Replacements in an antibody Fv designed against ribosomal protein uL30

The target is large ribosomal subunit protein uL30 from Chloroflexota: MKLLQRLKKTRRLRMMMMARLKIRWDRSQIGYPEDQRRTIRALGLRRLHQTIERDDSPTIRGMLHKVRHLISVEILEGGTK

The starting Fv, numbered sequentially along each chain, is: VH: QVQLVQSGAEVKKPGSSVKVSCKASGGSLYFYLVSWVRQAPGQGLEWMGWIVQFLDKTNYAQKFQGRVIITADESSNTAYMELNSLKSEDTAVYYCAKTAHYIGSDGSVNALMGLSIWGQGTMVTVSS VL: DIVLTQTPLSLPVSLGDQASISCRSSQSLVDSNGDNQLHWYLQKPGQSPKLLIYKASNRFSGVPDRFSGSGSGTDFTLKISRVEAEDLGVYFCSQNVQDARFTFGAGTKLELK

A model of the two together, with the target as the first chain:
């Protein structure tokens, strides 16, 4: 009971700390290693110039670092505009 | 919401160095552009440089090139500014501040808004 | 470096007055996306600067609608429609159009007559 309540509170606080990322696929994976090609697909990018949104996480950071030469990243902040 | 808390005031002798910390809570600094800005007593604001951890990239104002080192530690969510060879004219309040930005596939950095969140400032006094 | 010139440097007002502050740039502040990278801050006595207006005309979260920004290219204006006591302090403009390298105006002190 007490542990579950602490775990739920910790999860909520972590979710509140996440940045929202807007990722665009800018450059073709043709001529690049297979693991980079798989990373593009795992991000959910299906075609050049497609844009997706993802929450910041350790997994997303690793994926974006691997393919940062193929994509562009915009950091989204909340707000009315 | 992200809050930036800086280390406490310091009194330094000329020729020494200072390292000011800027710890974030409520959000990670990893993707954000973090700038350092100083303000001498009764004076305006002077930009010193920035760091973007995701790119392993820093950018320094010409005036401070060679004397300033800006770093960050992902695990502690803390940015640092070290200023070497201190002079009396380096007496100022030192601020960290962050903004959202766009990172292009060519490695370019474009700030999307001004410095949206500021630390409380750290007074550094350089006197004999 | 891009130089920002603020006028006036001191602006005495009575509460309820309209106030207008100018920021002029030595170069165009239009970035590759067509946005003006000109921002306004208020620094109240003893406090850190706080962002008011970004990209010339956008109010940052929590900023009252009595603050408005306008201008493009090299000439920008911040207006306060009805000055309140909490608006007193020093106003700065900043730019970051080239490689996110910031420069600031010298500041405009808004103070009571």
């Amino acid at each position: 009971m007490k542990l579950l309540q602490r775990l739920k509170k910790t999860r909520r606080l972590r979710m509140m700390m996440m940045a929202r990322l807007k990722i665009r696929w800018d450059r073709s994976q043709i001529g690049y290693p297979e693991d980079q090609r798989r990373t593009i697909r795992a991000l959910g990018l299906r075609r050049l110039h497609q844009t997706i949104e993802r929450d910041d996480s350790p997994t997303i950071r690793g994926m974006l670092h691997k393919v940062r030469h193929l994509i562009s990243v915009e950091i989204l902040e909340g707000g009315t505009k | 919401q992200v809050q930036l808390v800086q280390s406490g005031a310091e009194v330094k002798k000329p020729g020494s160095s200072v390292k000011v910390s800027c710890k974030a809570s409520g959000g990670s600094l990893y993707f954000y552009l973090v700038s350092w800005v100083r303000q001498a007593p009764g004076q305006g604001l002077e930009w010193m440089g920035w760091i973007v951890q995701f790119l392993d990239k820093t950018n320094y104002a010409q005036k401070f090139q060679g004397r300033v080192i800006i770093t960050a530690d992902e695990s502690s969510n803390t940015a640092y500014m070290e200023l070497n060879s201190l002079k009396s004219e380096d007496t100022a309040v030192y601020y960290c501040a962050k903004t959202a930005h766009y990172i292009g596939s060519d490695g370019s950095v474009n700030a999307l808004m001004g410095l949206s969140i500021w630390g409380q400032g750290t007074m550094v006094t350089v006197s004999s | 470096d891009i130089v920002l010139t603020q006028t006036p440097l001191s602006l005495p007002v009575s509460l309820g007055d309209q106030a207008s502050i100018s920021c002029r740039s030595s170069q165009s502040l239009v970035d590759s996306n067509g946005d003006n990278q000109l921002h306004w801050y208020l620094q109240k006595p003893g406090q850190s600067p706080k962002l008011l207006i970004y990209k010339a005309s956008n109010r940052f979260s929590g900023v009252p609608d009595r603050f408005s920004g306008s201008g493009s290219g090299t000439d920008f204006t911040l207006k306060i429609s009805r000055v309140e006591a909490e608006d007193l302090g020093v106003y700065f403009c900043s730019q970051n159009v080239q490689d996110a390298r910031f420069t600031f105006g010298a500041g405009t002190k808004l103070e009571l007559k």

Nothing here is measured; every structure and every effect on binding is a prediction.

1. What happens when heavy-chain F54D is combined with light-chain Y54W? In the starting design, our baseline, Phe54 in CDR-H2 rests against the target's helical residues Leu64 and Arg68, while framework Tyr54 makes no lasting contact. Predicted affinity falls, and the design is dropped. No reliable pose emerges, so new contacts cannot be described. Aspartate might pair with an arginine, but it is probably a poor cover for the hydrophobic Leu64.

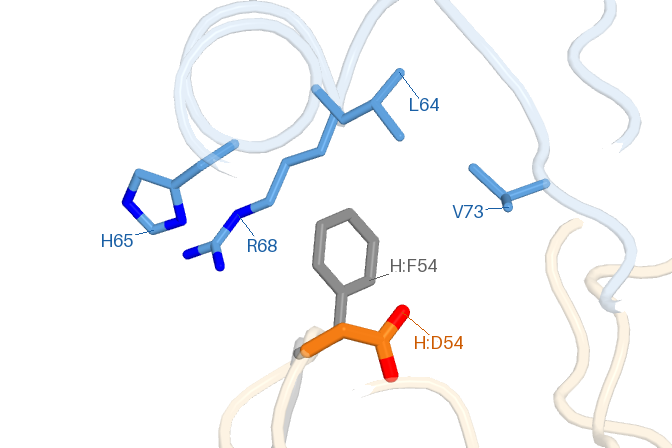
Heavy-chain F54D is overlaid on the earlier pose near target Leu64 and Arg68, with the old side chain gray, the new one orange and target residues blue. Only one of the repeated predictions is pictured each time, with dashes for its possible hydrogen bonds; the description keeps to bonds found in a majority of the models.

2. How does heavy-chain F31H fare alongside light-chain Y54W? Phe31 in CDR-H1 lies among target Leu21, Asp56, Arg61, Leu64 and Ile75; light-chain Tyr54 has no steady partner. The pair is predicted to be harmless, and the baseline stands. His31 hydrogen-bonds to target Asp56, Arg61 and the Met17 backbone, while Trp54 finds no partner. These polar bonds may compensate for lost hydrophobic packing.

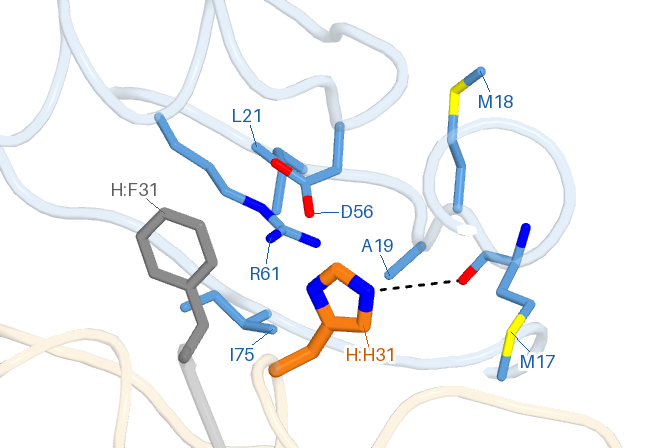
Heavy-chain F31H is shown with target Met17, Leu21, Asp56, Arg61 and Ile75.

3. What do heavy-chain L55S and Y102R do together? Leu55 only grazes target Arg68, whereas Tyr102 in CDR-H3 hydrogen-bonds to target Arg24 and Ser72 and leans on Ser72 and Glu74. This design is a better predicted binder and becomes the baseline. Arg102 gives up those hydrogen bonds for a salt bridge with target Glu74, and Ser55 stays peripheral. Charge pairing is the likely benefit, though neither replacement is tested alone.

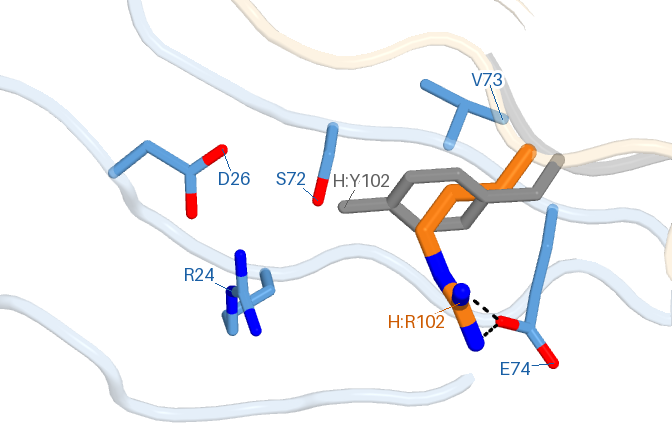
Heavy-chain Y102R appears beside target Arg24, Ser72 and Glu74.

4. What if heavy-chain Y32N accompanies the reversal R102Y? Tyr32 in CDR-H1 covers target Ile75 and Glu77, and Arg102 pairs with target Glu74. The combination is predicted to be harmful and is set aside. Tyr102 regains its hydrogen bonds but cannot form the salt bridge, and the shorter Asn32 hardly reaches target Ile75. Either loss could contribute.

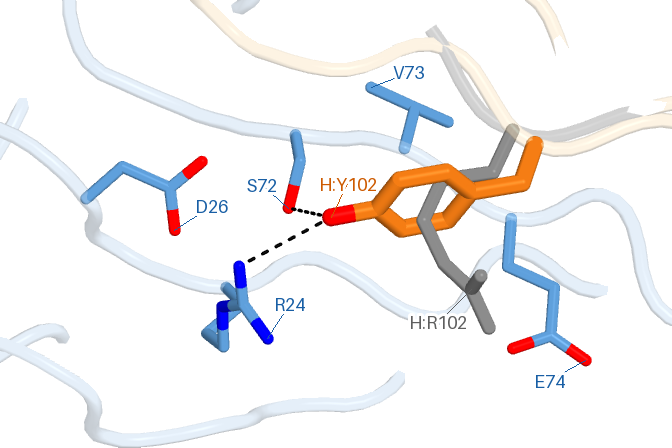
Heavy-chain R102Y is drawn with target Arg24, Ser72 and Glu74.

5. How does the interface respond to heavy-chain Y30L, F31Y and I103R? Tyr30 lies against target Arg61, Phe31 fills its largely hydrophobic patch, and Ile103 in CDR-H3 bonds backbone to backbone with target Val73. The result is a poorer predicted binder, so none is kept. Leu30 still meets target Arg61 and Tyr31 hydrogen-bonds to Asp56, but the pose shifts. Arg103 bonds to target Arg24 and Ile71 instead of Val73, and heavy-chain Ser105 loses its bond to Asp26. Disturbed pairing between CDR-H3 and the target strand is a plausible cause.

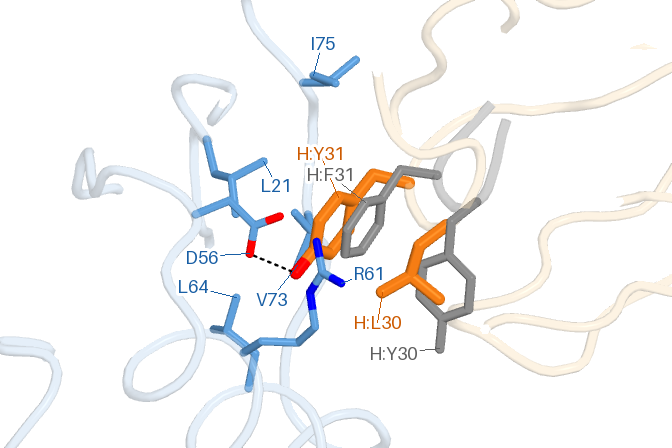
Heavy-chain F31Y and Y30L are shown near target Leu21, Asp56, Arg61 and Leu64.

6. What comes of the smaller side chains in heavy-chain F31L and S105G? Phe31 occupies the patch around target Leu21, while Ser105 in CDR-H3 hydrogen-bonds to target Asp26 and the Ile71 backbone and nestles against Arg27, His69 and Leu70. Predicted affinity drops, leaving the baseline in place. Leu31 retains target Leu21, Leu64 and Ile75 but loses Asp56, Arg61 and Val73. Gly105 makes only backbone bonds, to target Arg68 and Ile71. Thinner packing at both sites may be responsible.

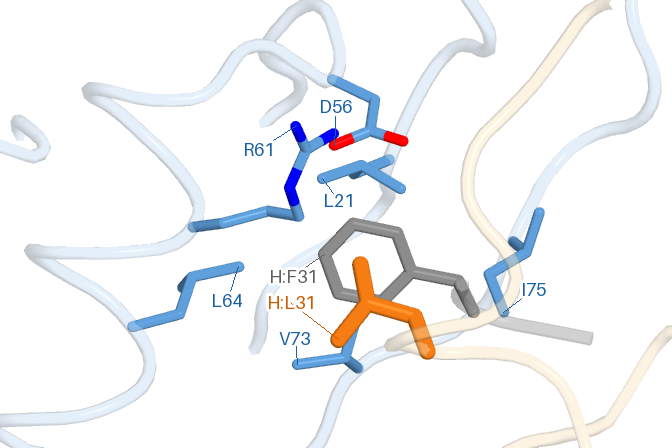
Heavy-chain F31L sits among target Leu21, Arg61, Leu64, Val73 and Ile75.

7. What is the effect of heavy-chain S55N with light-chain Q37L and F60Y? Ser55 just brushes target Arg68, and neither Gln37 in CDR-L1 nor Phe60 in CDR-L2 holds the target steadily. Predicted affinity rises, and all three enter the baseline. Tyr60 now packs against target Gly79 and shares a backbone hydrogen bond with it, while heavy-chain Tyr32 reaches target Ala19. Asn55 and Leu37 make no stable contact. The added hold on the target's tail may help, but the credit cannot be divided.

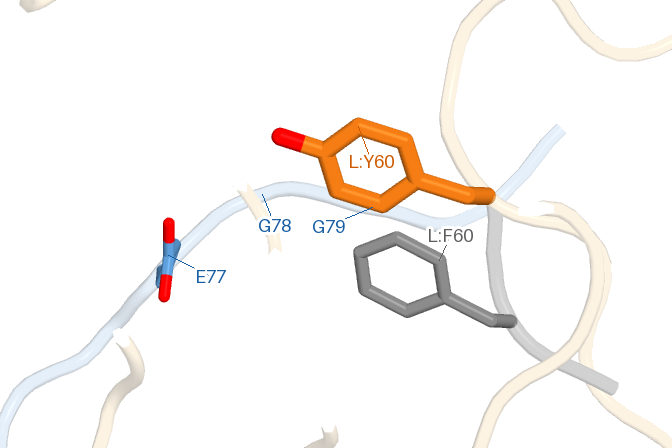
Light-chain F60Y is pictured with target Glu77, Gly78 and Gly79.

8. Where do heavy-chain F54M and light-chain R59Y and Y60W lead? Phe54 contacts target Leu64, Arg68 and Val73, Arg59 skims the target's tail, and Tyr60 holds target Gly79. They give a poorer predicted binder and are discarded. Met54 keeps the hydrophobic partners but loses target Arg68, Tyr59 has no steady partner, and Trp60 trades Gly79 for Glu77. An aromatic face at heavy-chain 54 may suit the flat end of an arginine, although the lost tail contact could matter too.

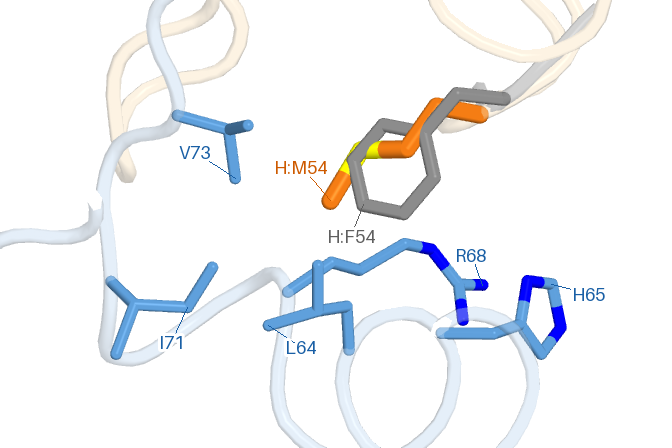
Heavy-chain F54M is shown against target Leu64, Arg68 and Val73.

9. How do heavy-chain S105K and L112Y affect CDR-H3? Ser105 sits against target Arg27, Leu70 and Ile71, bonding to the Ile71 backbone, and Leu112 touches target Glu74. Predicted affinity falls sharply, and the baseline is retained. Tyr112 adds hydrogen bonds to target Glu74 and the Ile75 backbone, but Lys105 loses all stable contact. A positive side chain near target Arg27 may dislodge this part of the loop.

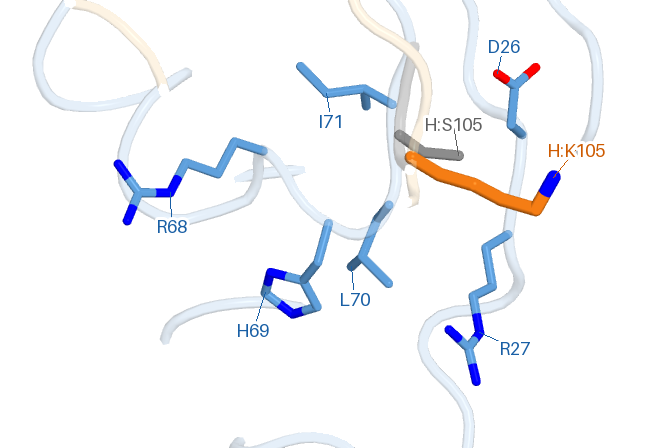
Heavy-chain S105K is drawn near target Asp26, Arg27, Leu70 and Ile71.

10. What follows from heavy-chain Y32L plus light-chain Y54K? Tyr32 rests on target Ala19 and Ile75, and light-chain Tyr54 now lies against target Gly79. These replacements are predicted to be harmless but are not adopted. Leu32 only skims target Ile75, and Lys54 loses contact. New hydrogen bonds, from heavy-chain Arg102 to target Ser72 and from light-chain Tyr60 to target Glu77, may offset the losses.

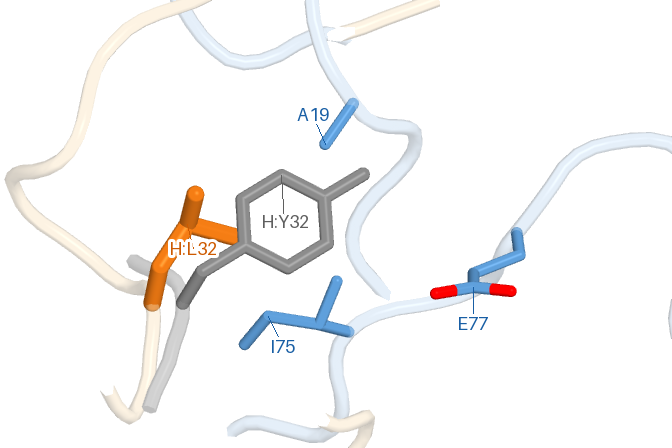
Heavy-chain Y32L appears with target Ala19, Ile75 and Glu77.

11. What does heavy-chain H101V do on its own? His101 in CDR-H3 makes a backbone hydrogen bond with target Ile75. The replacement is predicted to be helpful and joins the baseline. Yet Val101 only lightly touches target Val73, Glu74 and Ile75, and that bond is gone, while heavy-chain Ile103 gains packing on target Val73. The contacts do not fully explain the gain; valine's preference for an extended backbone may help the loop lie along the target strand.

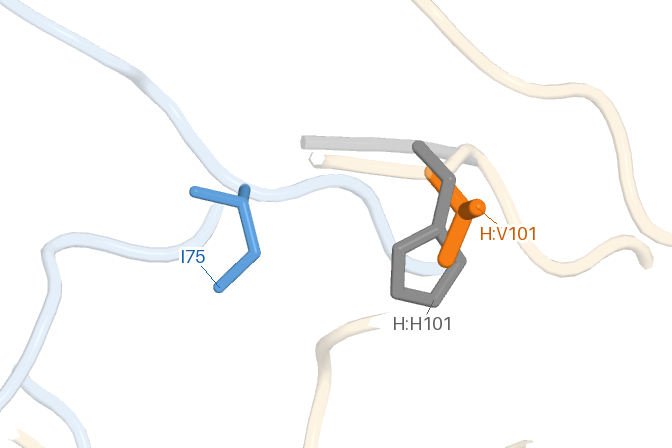
Heavy-chain H101V is shown next to target Ile75.

12. What results from heavy-chain S28T, F31Y and G104S? Ser28 hydrogen-bonds to target Arg61, Phe31 fills its usual patch, and Gly104 grazes target Arg68, Ile71 and Ser72. Predicted affinity holds about level, and the baseline stays. Thr28 preserves the hydrogen bond, and Ser104 remains marginal. Tyr31 gains a bond to target Asp56 while losing packing on Arg61 and Leu64, possibly an even trade. This suggests that tyrosine alone does not explain the decline in design 5.

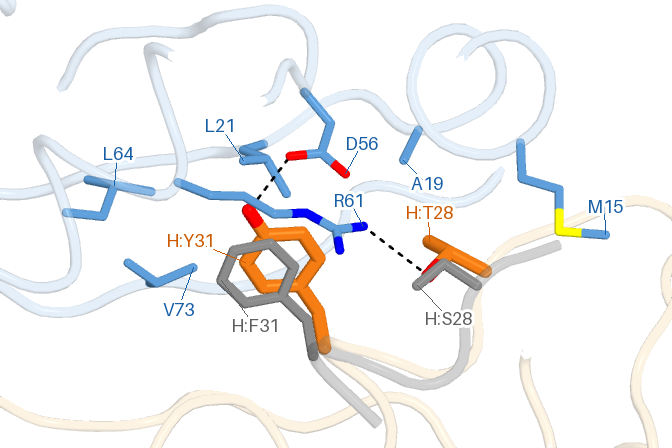
Heavy-chain F31Y and S28T are pictured with target Leu21, Asp56, Arg61 and Val73.

13. How does heavy-chain Y32N behave with light-chain Y60F and F102W? Tyr32 covers target Ile75 and hydrogen-bonds to Glu77; in this baseline, neither light-chain Tyr60 nor Phe102 in CDR-L3 has a stable contact. The design is a comparable predicted binder and is not carried forward. Asn32 barely reaches its target neighbors, and both new light-chain rings lack steady partners. Tyr32 thus seems dispensable, which points toward the loss of heavy-chain Arg102 as the problem in design 4.

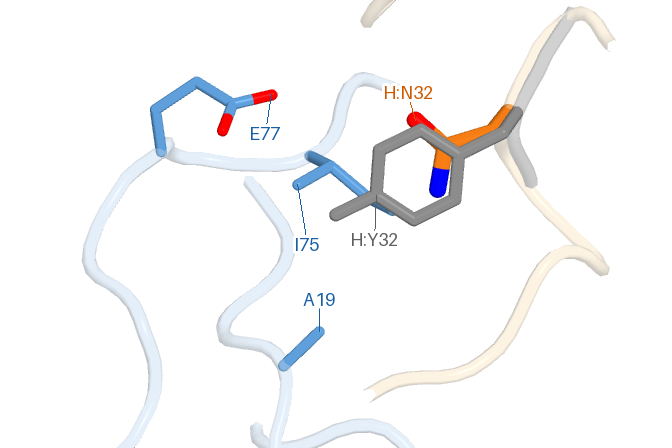
Heavy-chain Y32N is drawn beside target Ala19, Ile75 and Glu77.

14. Does heavy-chain N110T make a difference? Asn110 belongs to CDR-H3 but has no lasting target contact. The replacement is predicted to be harmless, and the baseline is unchanged. Thr110 likewise finds no partner, so exchanging one small polar residue for another probably matters little here.

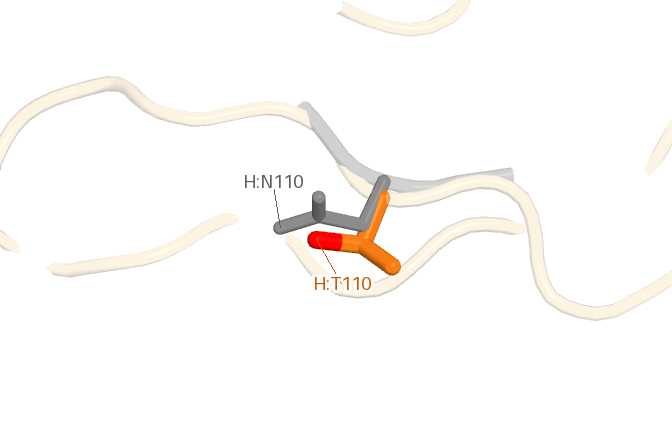
Heavy-chain N110T is shown with no target residue close enough to draw.

15. What happens when heavy-chain F31R and Y32E bring charges into CDR-H1? Phe31 packs among target Leu21, Arg61, Leu64, Val73 and Ile75, and Tyr32 contacts Ile75 and Glu77. The pair is predicted to be very harmful and is rejected. No dependable pose is found. Judging from the baseline, Arg31 would face hydrophobic residues and target Arg61, while Glu32 would approach target Glu77, so both could suffer repulsion.

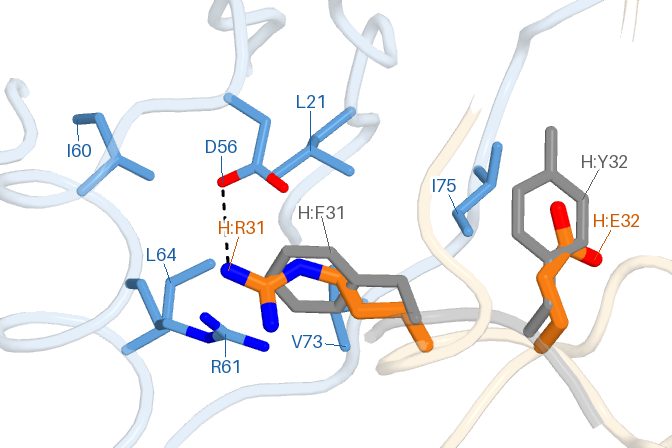
Heavy-chain F31R and Y32E are shown with target Leu21, Arg61, Leu64 and Ile75.

16. What if heavy-chain F31L is paired with S105W? Phe31 spans its hydrophobic patch, and Ser105 bonds to target Asp26 and the Ile71 backbone while touching His69 and Leu70. Predicted affinity scarcely moves, so the baseline remains. Leu31 keeps only target Leu21 and Ile75. Trp105 lies against target Asp26 and Arg27 and preserves the Ile71 bond. Bulk appears tolerable at 105, and the ring may supply packing that glycine lacks in design 6.

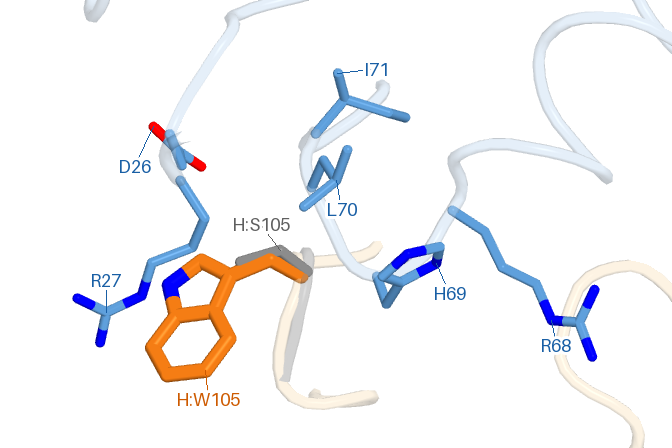
Heavy-chain S105W appears near target Asp26, Arg27 and Ile71.

17. How do heavy-chain G27D, Y30G and S105R work out? Gly27 has no steady contact, Tyr30 leans on target Arg61, and Ser105 bonds to target Asp26 and Ile71. This is a much poorer predicted binder, and it is abandoned. Asp27 only brushes target Met18 and Ala19, and Gly30 hardly touches Arg61. Arg105 keeps the backbone bond but puts its positive charge close to target Arg27. Repulsion would fit the lysine result in design 9, though losing the Tyr30 ring may also be costly.

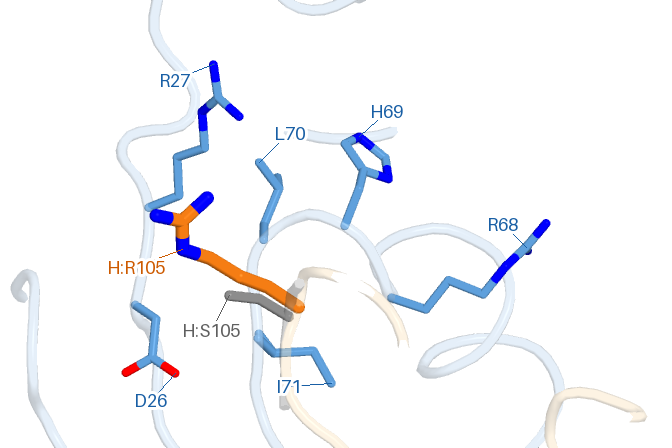
Heavy-chain S105R is drawn with target Asp26, Arg27, His69 and Ile71.

18. What do heavy-chain Y32D and I103F bring? Tyr32 contacts target Ile75 and Glu77, while Ile103 packs on target Val73 and bonds to its backbone. Predicted affinity falls, and neither replacement is kept. Phe103 maintains both interactions, but Asp32 only grazes target Ile75, and heavy-chain Ala100 loses target Glu77. Since neutral residues at 32 can be tolerated, an acid near Glu77 is the likelier cause, although Phe103 cannot be excluded.

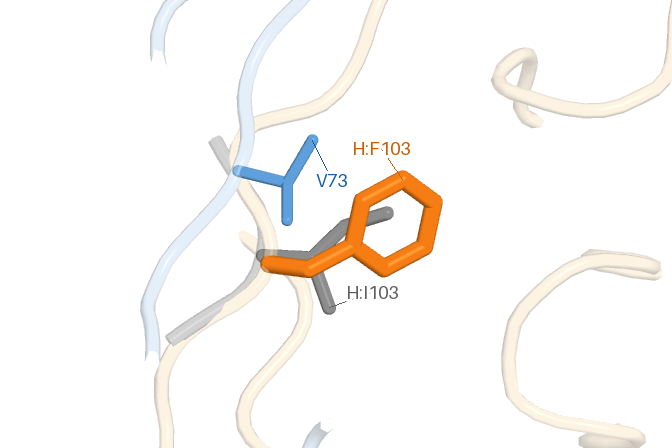
Heavy-chain I103F is shown beside target Val73.

The best overall is design 11, a far better predicted binder than the start, with a confidently modelled interface. It carries heavy-chain L55N, H101V and Y102R and light-chain Q37L and F60Y: VH: QVQLVQSGAEVKKPGSSVKVSCKASGGSLYFYLVSWVRQAPGQGLEWMGWIVQFNDKTNYAQKFQGRVIITADESSNTAYMELNSLKSEDTAVYYCAKTAVRIGSDGSVNALMGLSIWGQGTMVTVSS VL: DIVLTQTPLSLPVSLGDQASISCRSSQSLVDSNGDNLLHWYLQKPGQSPKLLIYKASNRYSGVPDRFSGSGSGTDFTLKISRVEAEDLGVYFCSQNVQDARFTFGAGTKLELK

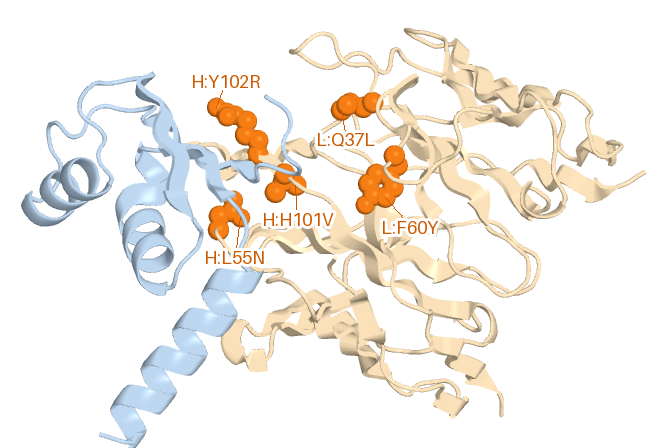
The whole final complex has the target in pale blue, the binder in pale orange and side chains that differ from the start as orange spheres.

What does this target want from a binder? The predictions favor an interface carried by the heavy chain, with CDR-H3 running along the target strand from Ile71 to Ile75. In that loop they favor valine at 101, arginine at 102 to pair with target Glu74, and backbone bonds from a hydrophobic residue at 103 and an uncharged one, such as serine, at 105.

Elsewhere on the heavy chain, they favor phenylalanine at 31 against target Leu21, Leu64, Val73 and Ile75, with histidine or tyrosine as alternatives that bond to target Asp56. Phe54 suits target Leu64 and Arg68, while a hydroxyl at 28, Tyr30 and framework Glu74 surround target Arg61. Position 32 seems flexible if uncharged, and light-chain contacts come and go.

Although the evidence comes from combined replacements, the predictions argue against positive charge at heavy-chain 31, 103 or 105, acids at 32 or 54, and giving up the ring at 54.